The target, a GYD domain-containing protein: MPKYIIHGKTSSDFAAAMLNKPQDRYEMLLPFFEKFGIDVSEFVFTSGIDFNFVSVLQAPDDASVDAMVNIVYSTGNFSNISYARAYDSKEYKSVFELGHDKMSAYVSSMQVAGID

The starting design, a 91-residue minibinder: SSDLSLAEQFAEAFAEIRAIVRAGDDDALDRALAVLDALLDRTKDDDDVYGQLPFYSDKLALMGSEVASRVIDRIEEEVADYLERRRREQQ

The two are predicted to dock like this:
């Protein structure tokens, strides 16, 4: 399954909710991730200024991640949240190989047309 | 249920639970738990229930009341029970 990195900033309402009633958010959200067929490998909070949440996950497709992010955002738990498609080093070598193979297939339009 | 989607049933039930908690009558906890139990009983065959519960518990937690906290305790129990059942199914 494709890999993704999620990052964001939890909202002040989320902070208030968790200070009122502390919870393990990873454990509480496991059924939610199962519904999307999402496997979470990292679920961490940080002390960053611009963001305080990072997750690494695998999902069936981009649409599943977009749907999940939209739902999470609609709850007001994040003031901002976004994701990016991610690759491990072996996977990214294959991306470079694809580009390498496509480079050798180039045909100059001037060579084909024979124009002086 | 009859004509309501799962999402509509949850929205109605949790709006009622929040109103009961906000009113703060002496029987608020018993009434709030009865609404939650009835909701879970009529939706129990839909596993989508357990994915939605944490987002409704957040709205209860914002209220900051002891009744809300104890309703959330019950929600946590339901999620934990679900996860234990899923773990057994994967053996």
């Amino acid at each position: 399954m494709p890999k993704y990195i999620i990052h964001g900033k939890t909202s002040s309402d989320f902070a208030a909710a968790m200070l009122n009633k502390p919870q393990d958010r990873y454990e509480m959200l496991l059924p939610f991730f199962e519904k999307f067929g999402i496997d979470v490998s990292e679920f961490v909070f940080t002390s960053g200024i611009d963001f305080n949440f990072v997750s690494v996950l695998q999902a069936p497709d981009d649409a599943s991640v977009d749907a999940m992010v939209n739902i999470v955002y609609s709850t007001g738990n994040f003031s901002n949240i976004s994701y990016a498609r991610a690759y491990d080093s072996k996977e990214y070598k294959s991306v470079f190989e694809l580009g390498h193979d496509k480079m050798s297939a180039y045909v100059s339009s001037m060579q084909v047309a024979g124009i002086d | 249920s009859s004509d309501l989607s799962l999402a509509e049933q949850f929205a109605e039930a949790f709006a009622e639970i929040r109103a009961i908690v906000r009113a703060g009558d002496d029987d608020a906890l018993d009434r709030a738990l009865a609404v939650l139990d009835a909701l879970l009983d009529r939706t129990k065959d839909d596993d989508d229930v357990y994915g939605q519960l944490p987002f409704y518990s957040d709205k209860l937690a914002l209220m900051g009341s002891e009744v809300a906290s104890r309703v959330i305790d019950r929600i946590e129990e339901e999620v934990a029970d679900y996860l234990e059942r899923r773990r057994r199914e994967q053996q």

The site is mostly helical, with a hydrophobic patch, target Met28 to Phe32, bordered by the charged Lys21, Arg25, Glu27, Glu34 and Lys35. The binder covers it mainly with helices 3 and 4. All structures and binding outcomes here are computational predictions, not assay results. Each trial mutates the working design, the best binder so far.

## Trial 1

In which direction do Gly51 to Glu, Ser57 to His and Leu83 to Met push predicted binding?

Result: Sharply downward. No reliable complex emerges. Binder Gly51 and Ser57, on helix 3, only graze the target, while Leu83 rests on target Leu30 and Pro31. Larger side chains on helix 3 may crowd the interface.

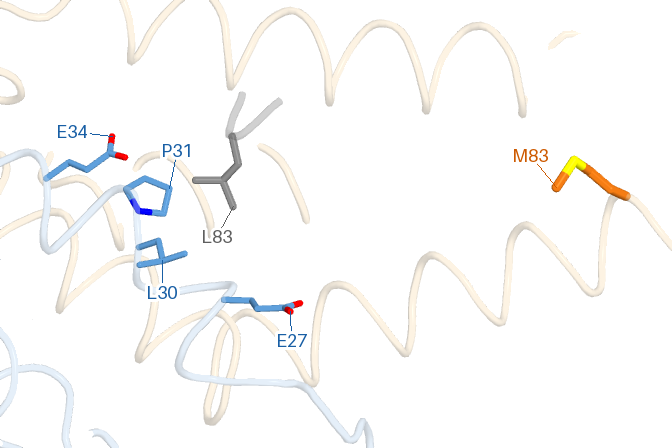
Leu83 to Met, overlaid on the earlier pose (old side chain gray, new orange), with target Leu30 and Pro31 in blue. These views use one predicted model apiece and draw its polar contacts as dashes; only those that persist from model to model count as bonds in the text.

## Trial 2

Does a variant with Ala61 to Val, Val79 to Asn and Leu83 to Pro at least match the working design?

Result: No, it is predicted to fall far short. Its placement is uncertain. Binder Val79 and Leu83 normally cover target Pro31; asparagine would add polarity there, and proline could distort helix 4.

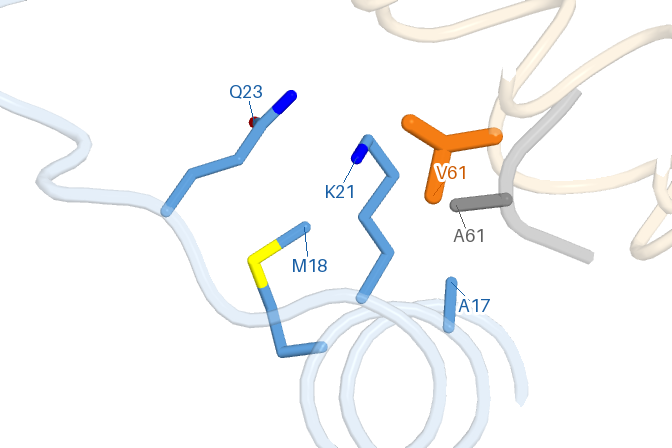
Ala61 to Val, with target Ala17, Met18 and Lys21.

## Trial 3

Is it true that Ile17 to Leu and Phe55 to Tyr would leave binding unaffected?

Result: No, predicted binding drops steeply. No dependable pose is found. Binder Ile17 makes no steady target contact, whereas Phe55 nestles against target Leu29, Phe32 and Thr75. Burying a hydroxyl there may be costly, although Leu17 could also disturb the binder's fold.

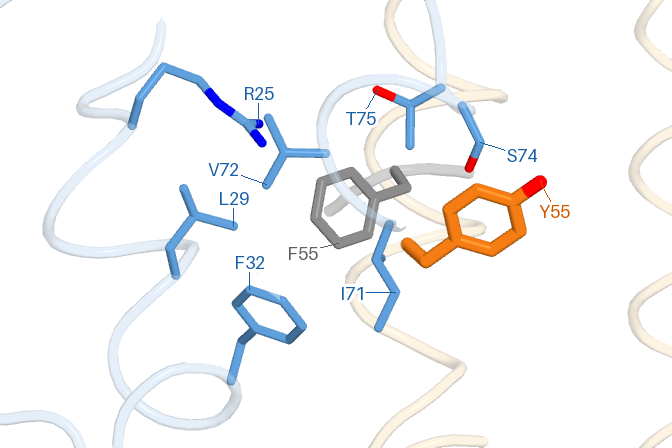
Phe55 to Tyr, with target Leu29, Phe32 and Thr75.

## Trial 4

Which way do Phe55 to Leu, Ala61 to Met and Ile75 to Gln move predicted binding?

Result: Far downward. The binder has no clear placement. Leucine removes the aromatic ring at position 55, methionine enlarges the small residue facing target Ala17, and glutamine puts a polar group near target Met28. Any of these could contribute.

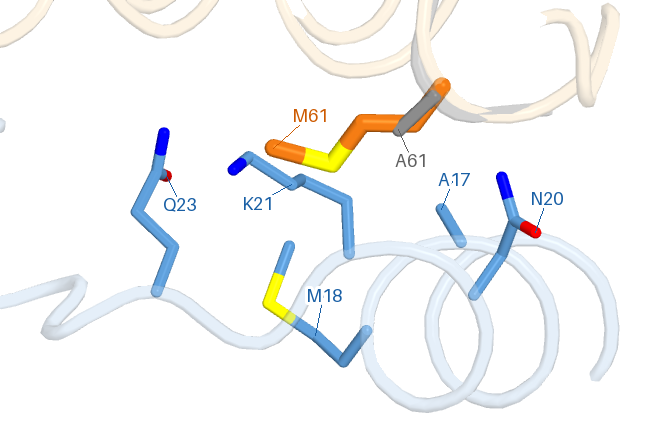
Ala61 to Met, with target Ala17, Met18 and Asn20.

## Trial 5

With Phe55 to Tyr, Leu83 to Tyr and Arg86 to Lys, is the binder at least as good as the working design?

Result: No, it is predicted to be far worse. Without a trustworthy pose, it is unknown whether lysine keeps the salt bridge from binder Arg86 to target Glu34. Tyr55 recurs from trial 3, strengthening suspicion of its hydroxyl.

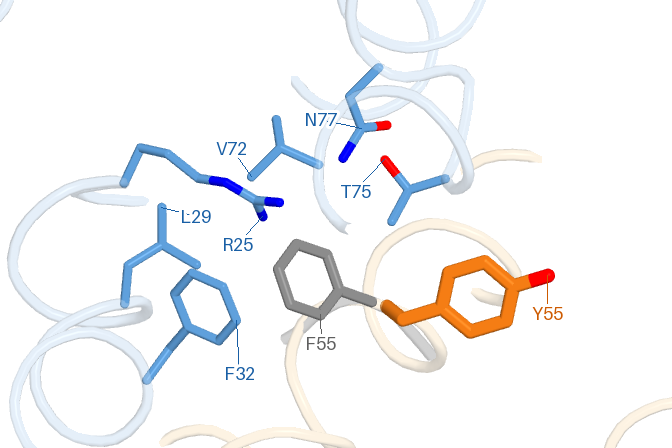
Phe55 to Tyr, with target Arg25, Leu29 and Phe32.

## Trial 6

Would Gly51 to Tyr and Ala61 to Leu leave binding unchanged?

Result: No, predicted binding falls heavily. No convincing complex forms. Binder Gly51 lies near target Pro31 and Phe32, while binder Ala61 touches target Ala17 and hydrogen-bonds through its backbone to target Asn20. Added bulk may prevent this close approach.

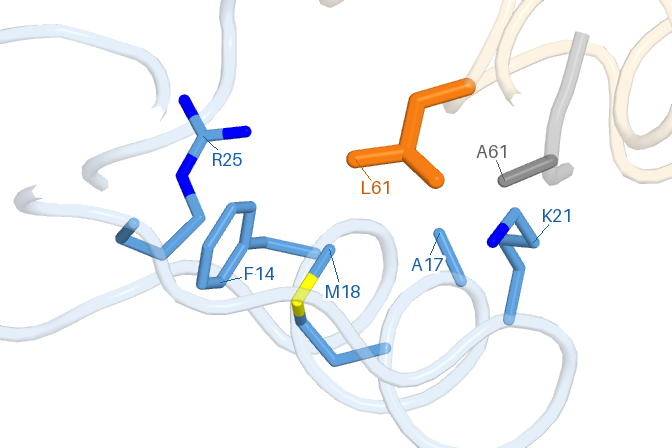
Ala61 to Leu, with target Phe14, Ala17 and Met18.

## Trial 7

In which direction do Pro54 to Leu and Val79 to Ile push predicted binding?

Result: Downward. Binder Leu54 keeps target Met28 but trades Leu29 for Arg25 and Phe32, and binder Ile79 loses target Pro31. Despite new polar contacts elsewhere, binder Phe55 separates from target Leu29 and Phe32, suggesting that the neighboring leucine displaces it.

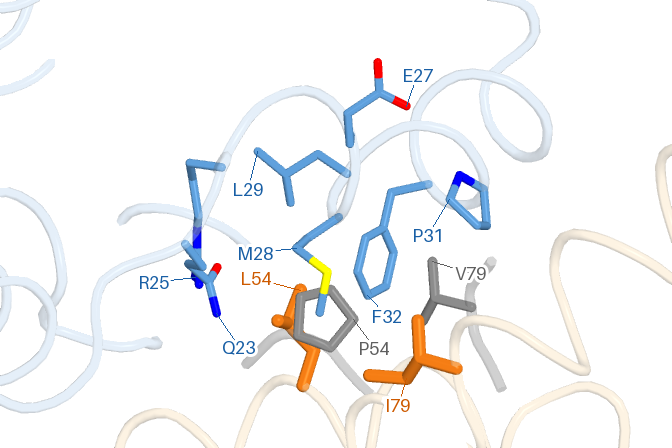
Pro54 to Leu and Val79 to Ile, with target Met28, Leu29 and Pro31.

## Trial 8

The working design sets the bar. Does a variant with Ala80 to Arg and Leu83 to Thr clear it?

Result: Yes, and it is predicted to surpass it. On helix 4, Arg80 just reaches target Glu27, where alanine had no steady contact. Binder Thr83 keeps target Leu30 but releases Pro31. Charge attraction and a smaller, more polar side chain may suit this edge of the site. Both mutations are carried forward.

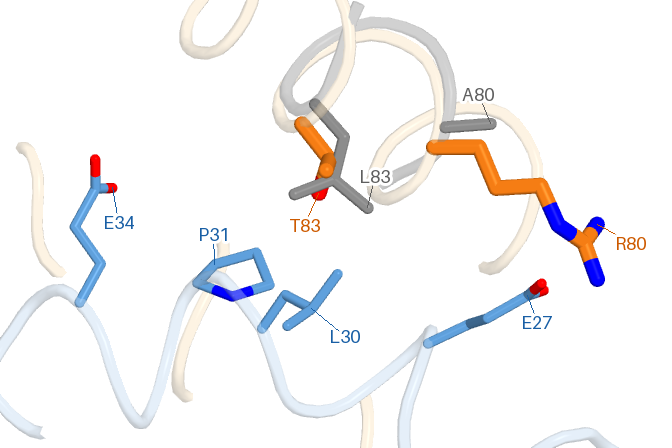
Ala80 to Arg and Leu83 to Thr, with target Glu27, Leu30 and Pro31.

## Trial 9

Is it true that Tyr50 to Val and Ser57 to Thr would leave binding unaffected?

Result: No, predicted binding drops sharply. Binder Val50 still touches target Pro31. Binder Thr57 hydrogen-bonds to target Gln23 and Arg25 and meets Met28, whereas serine only brushed Gln23. These contacts do not explain the loss.

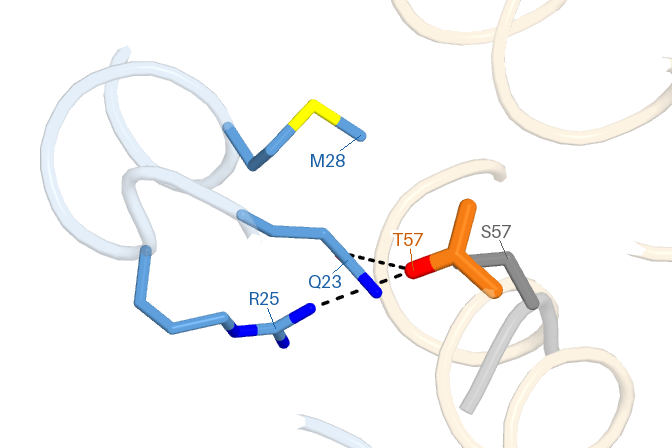
Ser57 to Thr, with target Gln23, Arg25 and Met28.

## Trial 10

Which way do Phe55 to Met, Asp58 to Asn and Ala61 to Leu move predicted binding?

Result: Steeply downward. The pose is unresolved. Binder Asp58 normally forms a salt bridge with target Arg25, which neutral asparagine cannot do, but altered packing at positions 55 and 61 may matter as much.

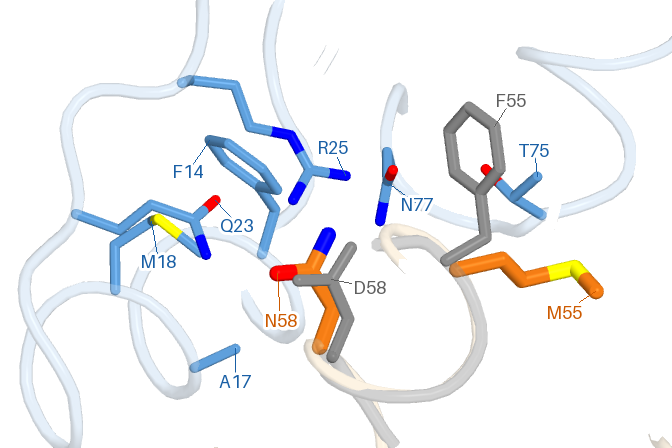
Phe55 to Met and Asp58 to Asn, overlaid on the earlier pose, with target Arg25, Thr75 and Asn77.

## Trial 11

Does a variant with Val79 to Ile, Glu84 to Ala and Gln90 to Arg at least equal the working design?

Result: Yes, it is predicted to do better. Binder Arg90 turns a glancing contact with target Glu34 into a salt bridge, a plausible source of the gain, although binder Tyr82 loses its hydrogen bond to that glutamate. Binder Ile79 retains target Met28 and Pro31, and position 84 stays off the interface. All three mutations join the working design.

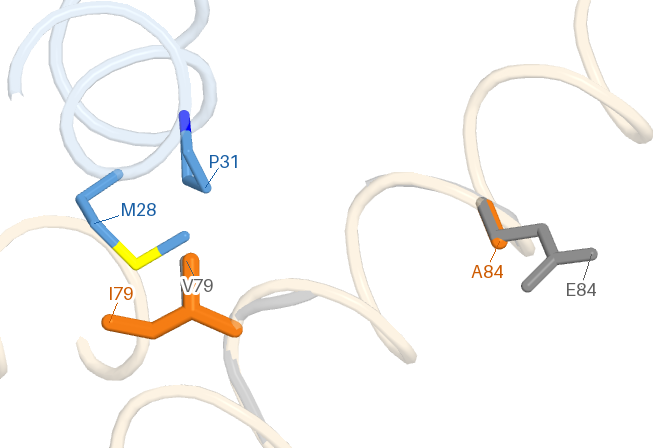
Val79 to Ile and Glu84 to Ala, with target Met28 and Pro31.

## Trial 12

Would Asp58 to Tyr and Arg86 to Tyr leave binding where it is?

Result: No, predicted binding drops. The salt bridges to target Arg25 and Glu34 give way to packing and hydrogen bonds to the target backbone, with binder Tyr58 lying against target Phe14, Ala17 and Asn77. Binder Phe55 also loses target Leu29 and Phe32. The new contacts apparently fail to compensate.

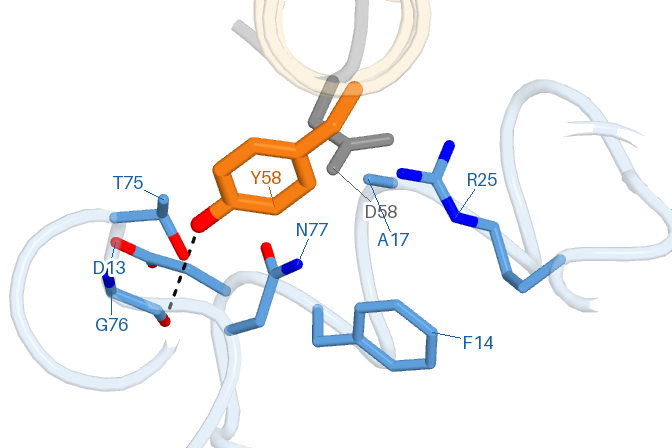
Asp58 to Tyr, with target Phe14, Arg25 and Asn77.

## Trial 13

In which direction do Asp47 to Pro and Glu66 to Pro push predicted binding?

Result: Upward. Neither position, in a loop and in helix 4 respectively, steadily contacts the target before or after. Elsewhere, binder Glu76 gains a salt bridge to target Lys21, while binder Ser69 goes from hydrogen-bonding with that lysine to packing against it. The benefit seems indirect, perhaps from a stiffer backbone or less negative charge. Both prolines are kept.

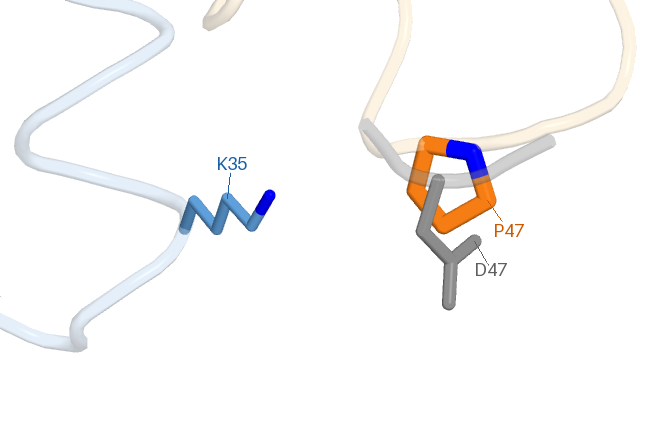
Asp47 to Pro, with target Lys35.

## Trial 14

With Leu62 to Met and Ile72 to Arg, is the binder at least as good as the working design?

Result: No, it is predicted to fall far short. No reliable pose remains. Binder Leu62 normally covers target Asp13, Ala16 and Ala17, and binder Ile72 rests against target Lys21. Arginine may repel that lysine, and flexible methionine may fit less snugly.

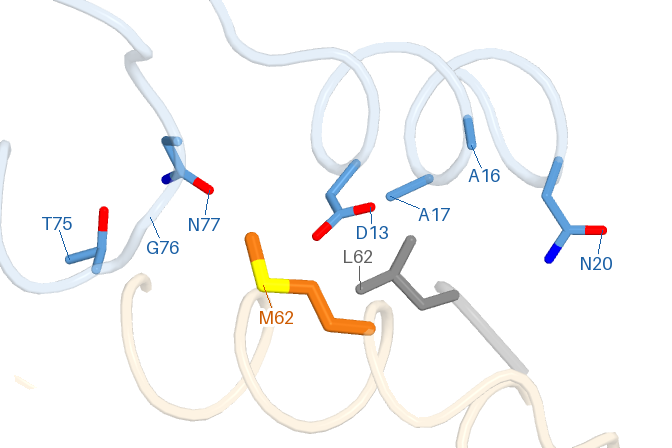
Leu62 to Met, with target Asp13, Ala16 and Ala17.

## Trial 15

Is it true that Leu6 to Ile, Phe55 to Arg and Arg90 to Gln would leave binding unaffected?

Result: No, predicted binding plunges. The complex is uncertain. Binder Leu6 lies off the interface, but Arg55 would bring a charge into hydrophobic surroundings, and Gln90 gives up a salt bridge to target Glu34.

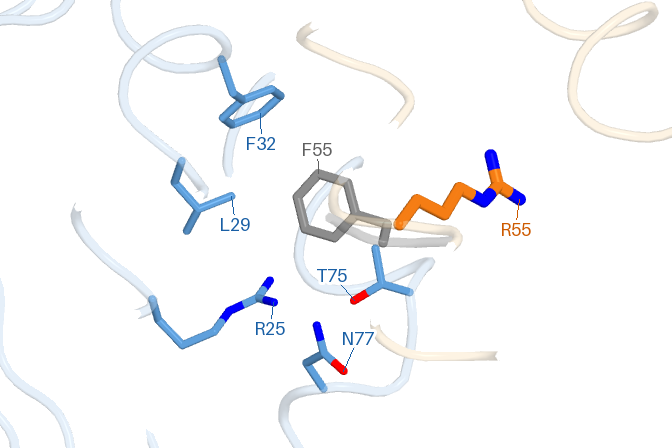
Phe55 to Arg, with target Arg25, Leu29 and Phe32.

## Trial 16

Which way do Asp58 to Gly, Ala61 to Thr and Ile79 to Val move predicted binding?

Result: Far downward. The binder finds no settled position. Glycine removes the charge paired with target Arg25, and both glycine and threonine may weaken helix 3. Val79 was tolerated in earlier working designs, so it is a less likely cause.

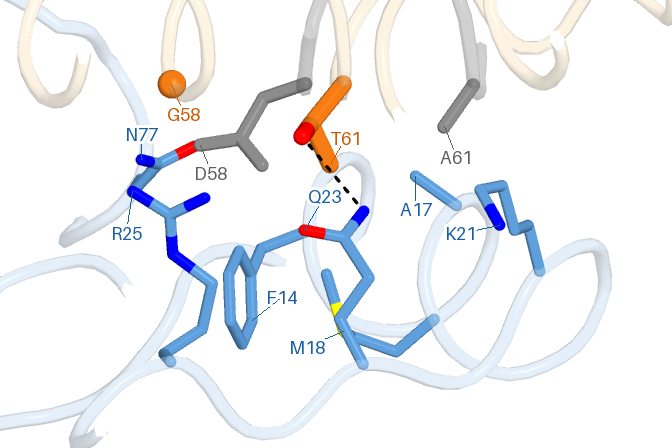
Asp58 to Gly and Ala61 to Thr, with target Ala17, Arg25 and Asn77.

## Trial 17

Does a variant with Asp58 to Val, Glu76 to Leu and Thr83 to Val clear the bar set by the working design?

Result: No, it is predicted to fall short. Binder Val58 touches target Phe14 and Asn77, binder Leu76 meets target Glu27 and Met28, and position 83 shifts from target Leu30 to Pro31. Salt bridges from positions 58 and 76 to target Arg25 and Lys21 disappear, suggesting that hydrophobic packing is a poor substitute.

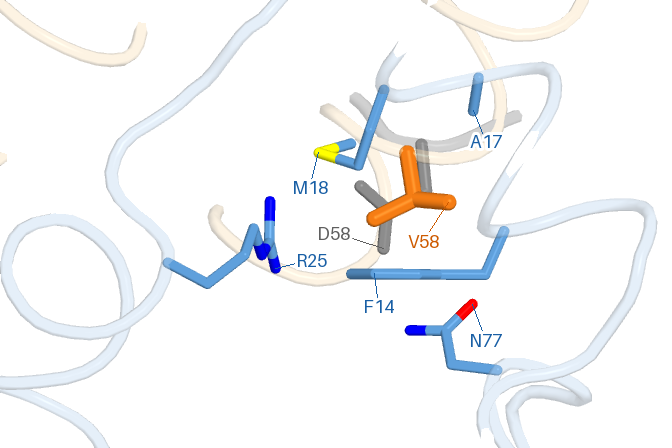
Asp58 to Val, with target Phe14, Arg25 and Asn77.

## Trial 18

Would Arg80 to Ala and Thr83 to Leu leave binding unchanged?

Result: No, predicted binding drops. Binder Leu83 regains target Pro31, but position 80 no longer lies against target Glu27, and binder Glu76 loses its hydrogen bond to target Gln23. This reversal of trial 8 supports the Arg80 and Thr83 pair without separating their effects.

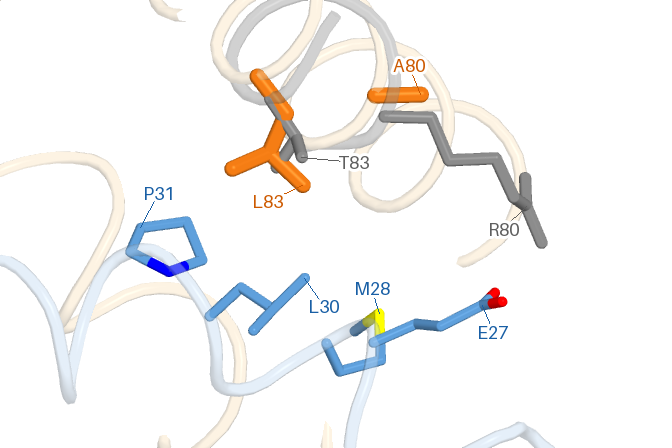
Arg80 to Ala and Thr83 to Leu, with target Glu27, Leu30 and Pro31.

## Trial 19

In which direction do Ala61 to Trp and Glu76 to Trp push predicted binding?

Result: Sharply downward. Both rings make broad contact, Trp61 around target Ala17 and Met18, and Trp76 around target Lys21 to Gln23. However, position 76 loses its salt bridge, and binder Tyr50 and Pro54 leave target Pro31 and Met28, respectively. The bulk may shift helix 3 out of its favored position.

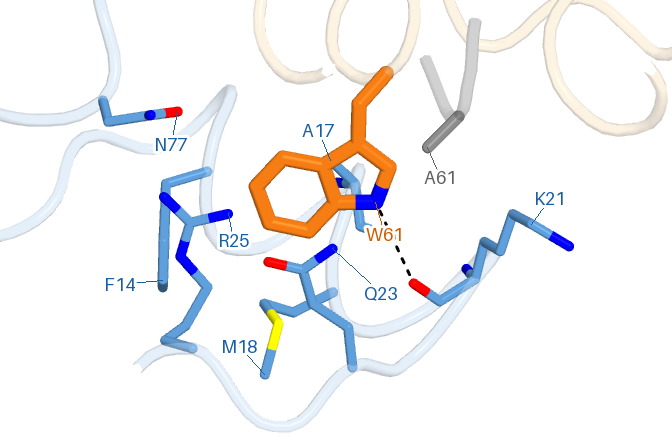
Ala61 to Trp, with target Phe14, Ala17 and Met18.

## What this target wants

The best design comes from trial 13 and is predicted to bind far better than the start: SSDLSLAEQFAEAFAEIRAIVRAGDDDALDRALAVLDALLDRTKDDPDVYGQLPFYSDKLALMGSPVASRVIDRIEEEIRDYTARRRRERQ

It carries Asp47 to Pro, Glu66 to Pro, Val79 to Ile, Ala80 to Arg, Leu83 to Thr, Glu84 to Ala and Gln90 to Arg.

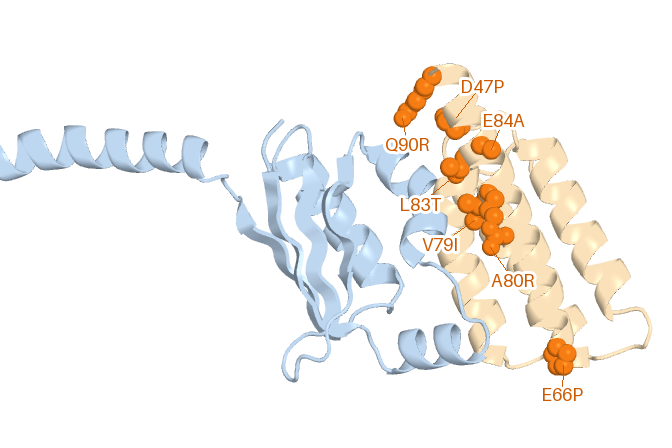
The final complex, with the target pale blue, the binder pale orange and mutated side chains as orange spheres.

The predictions favor keeping the face of binder helix 3 intact: Pro54 and aromatic Phe55 on the hydrophobic patch, acidic Asp58 opposite target Arg25, and small Ala61 with hydrophobic Leu62 against target Ala17. On helix 4, they favor hydrophobic Ile72 and Ile79, acidic Asp73 and Glu76 facing target Lys21, Arg80 paired with Thr83 near target Glu27 and Leu30, and Arg86 and Arg90 facing target Glu34. Away from the contacts, they favor Pro47 and Pro66 together.

Because mutations always come in groups here, preferences at single positions are inferences. The predictions argue against enlarging binder Gly51 or Ala61, replacing Phe55, placing a positive charge beside target Lys21, and trading salt bridges for extra hydrophobic contact.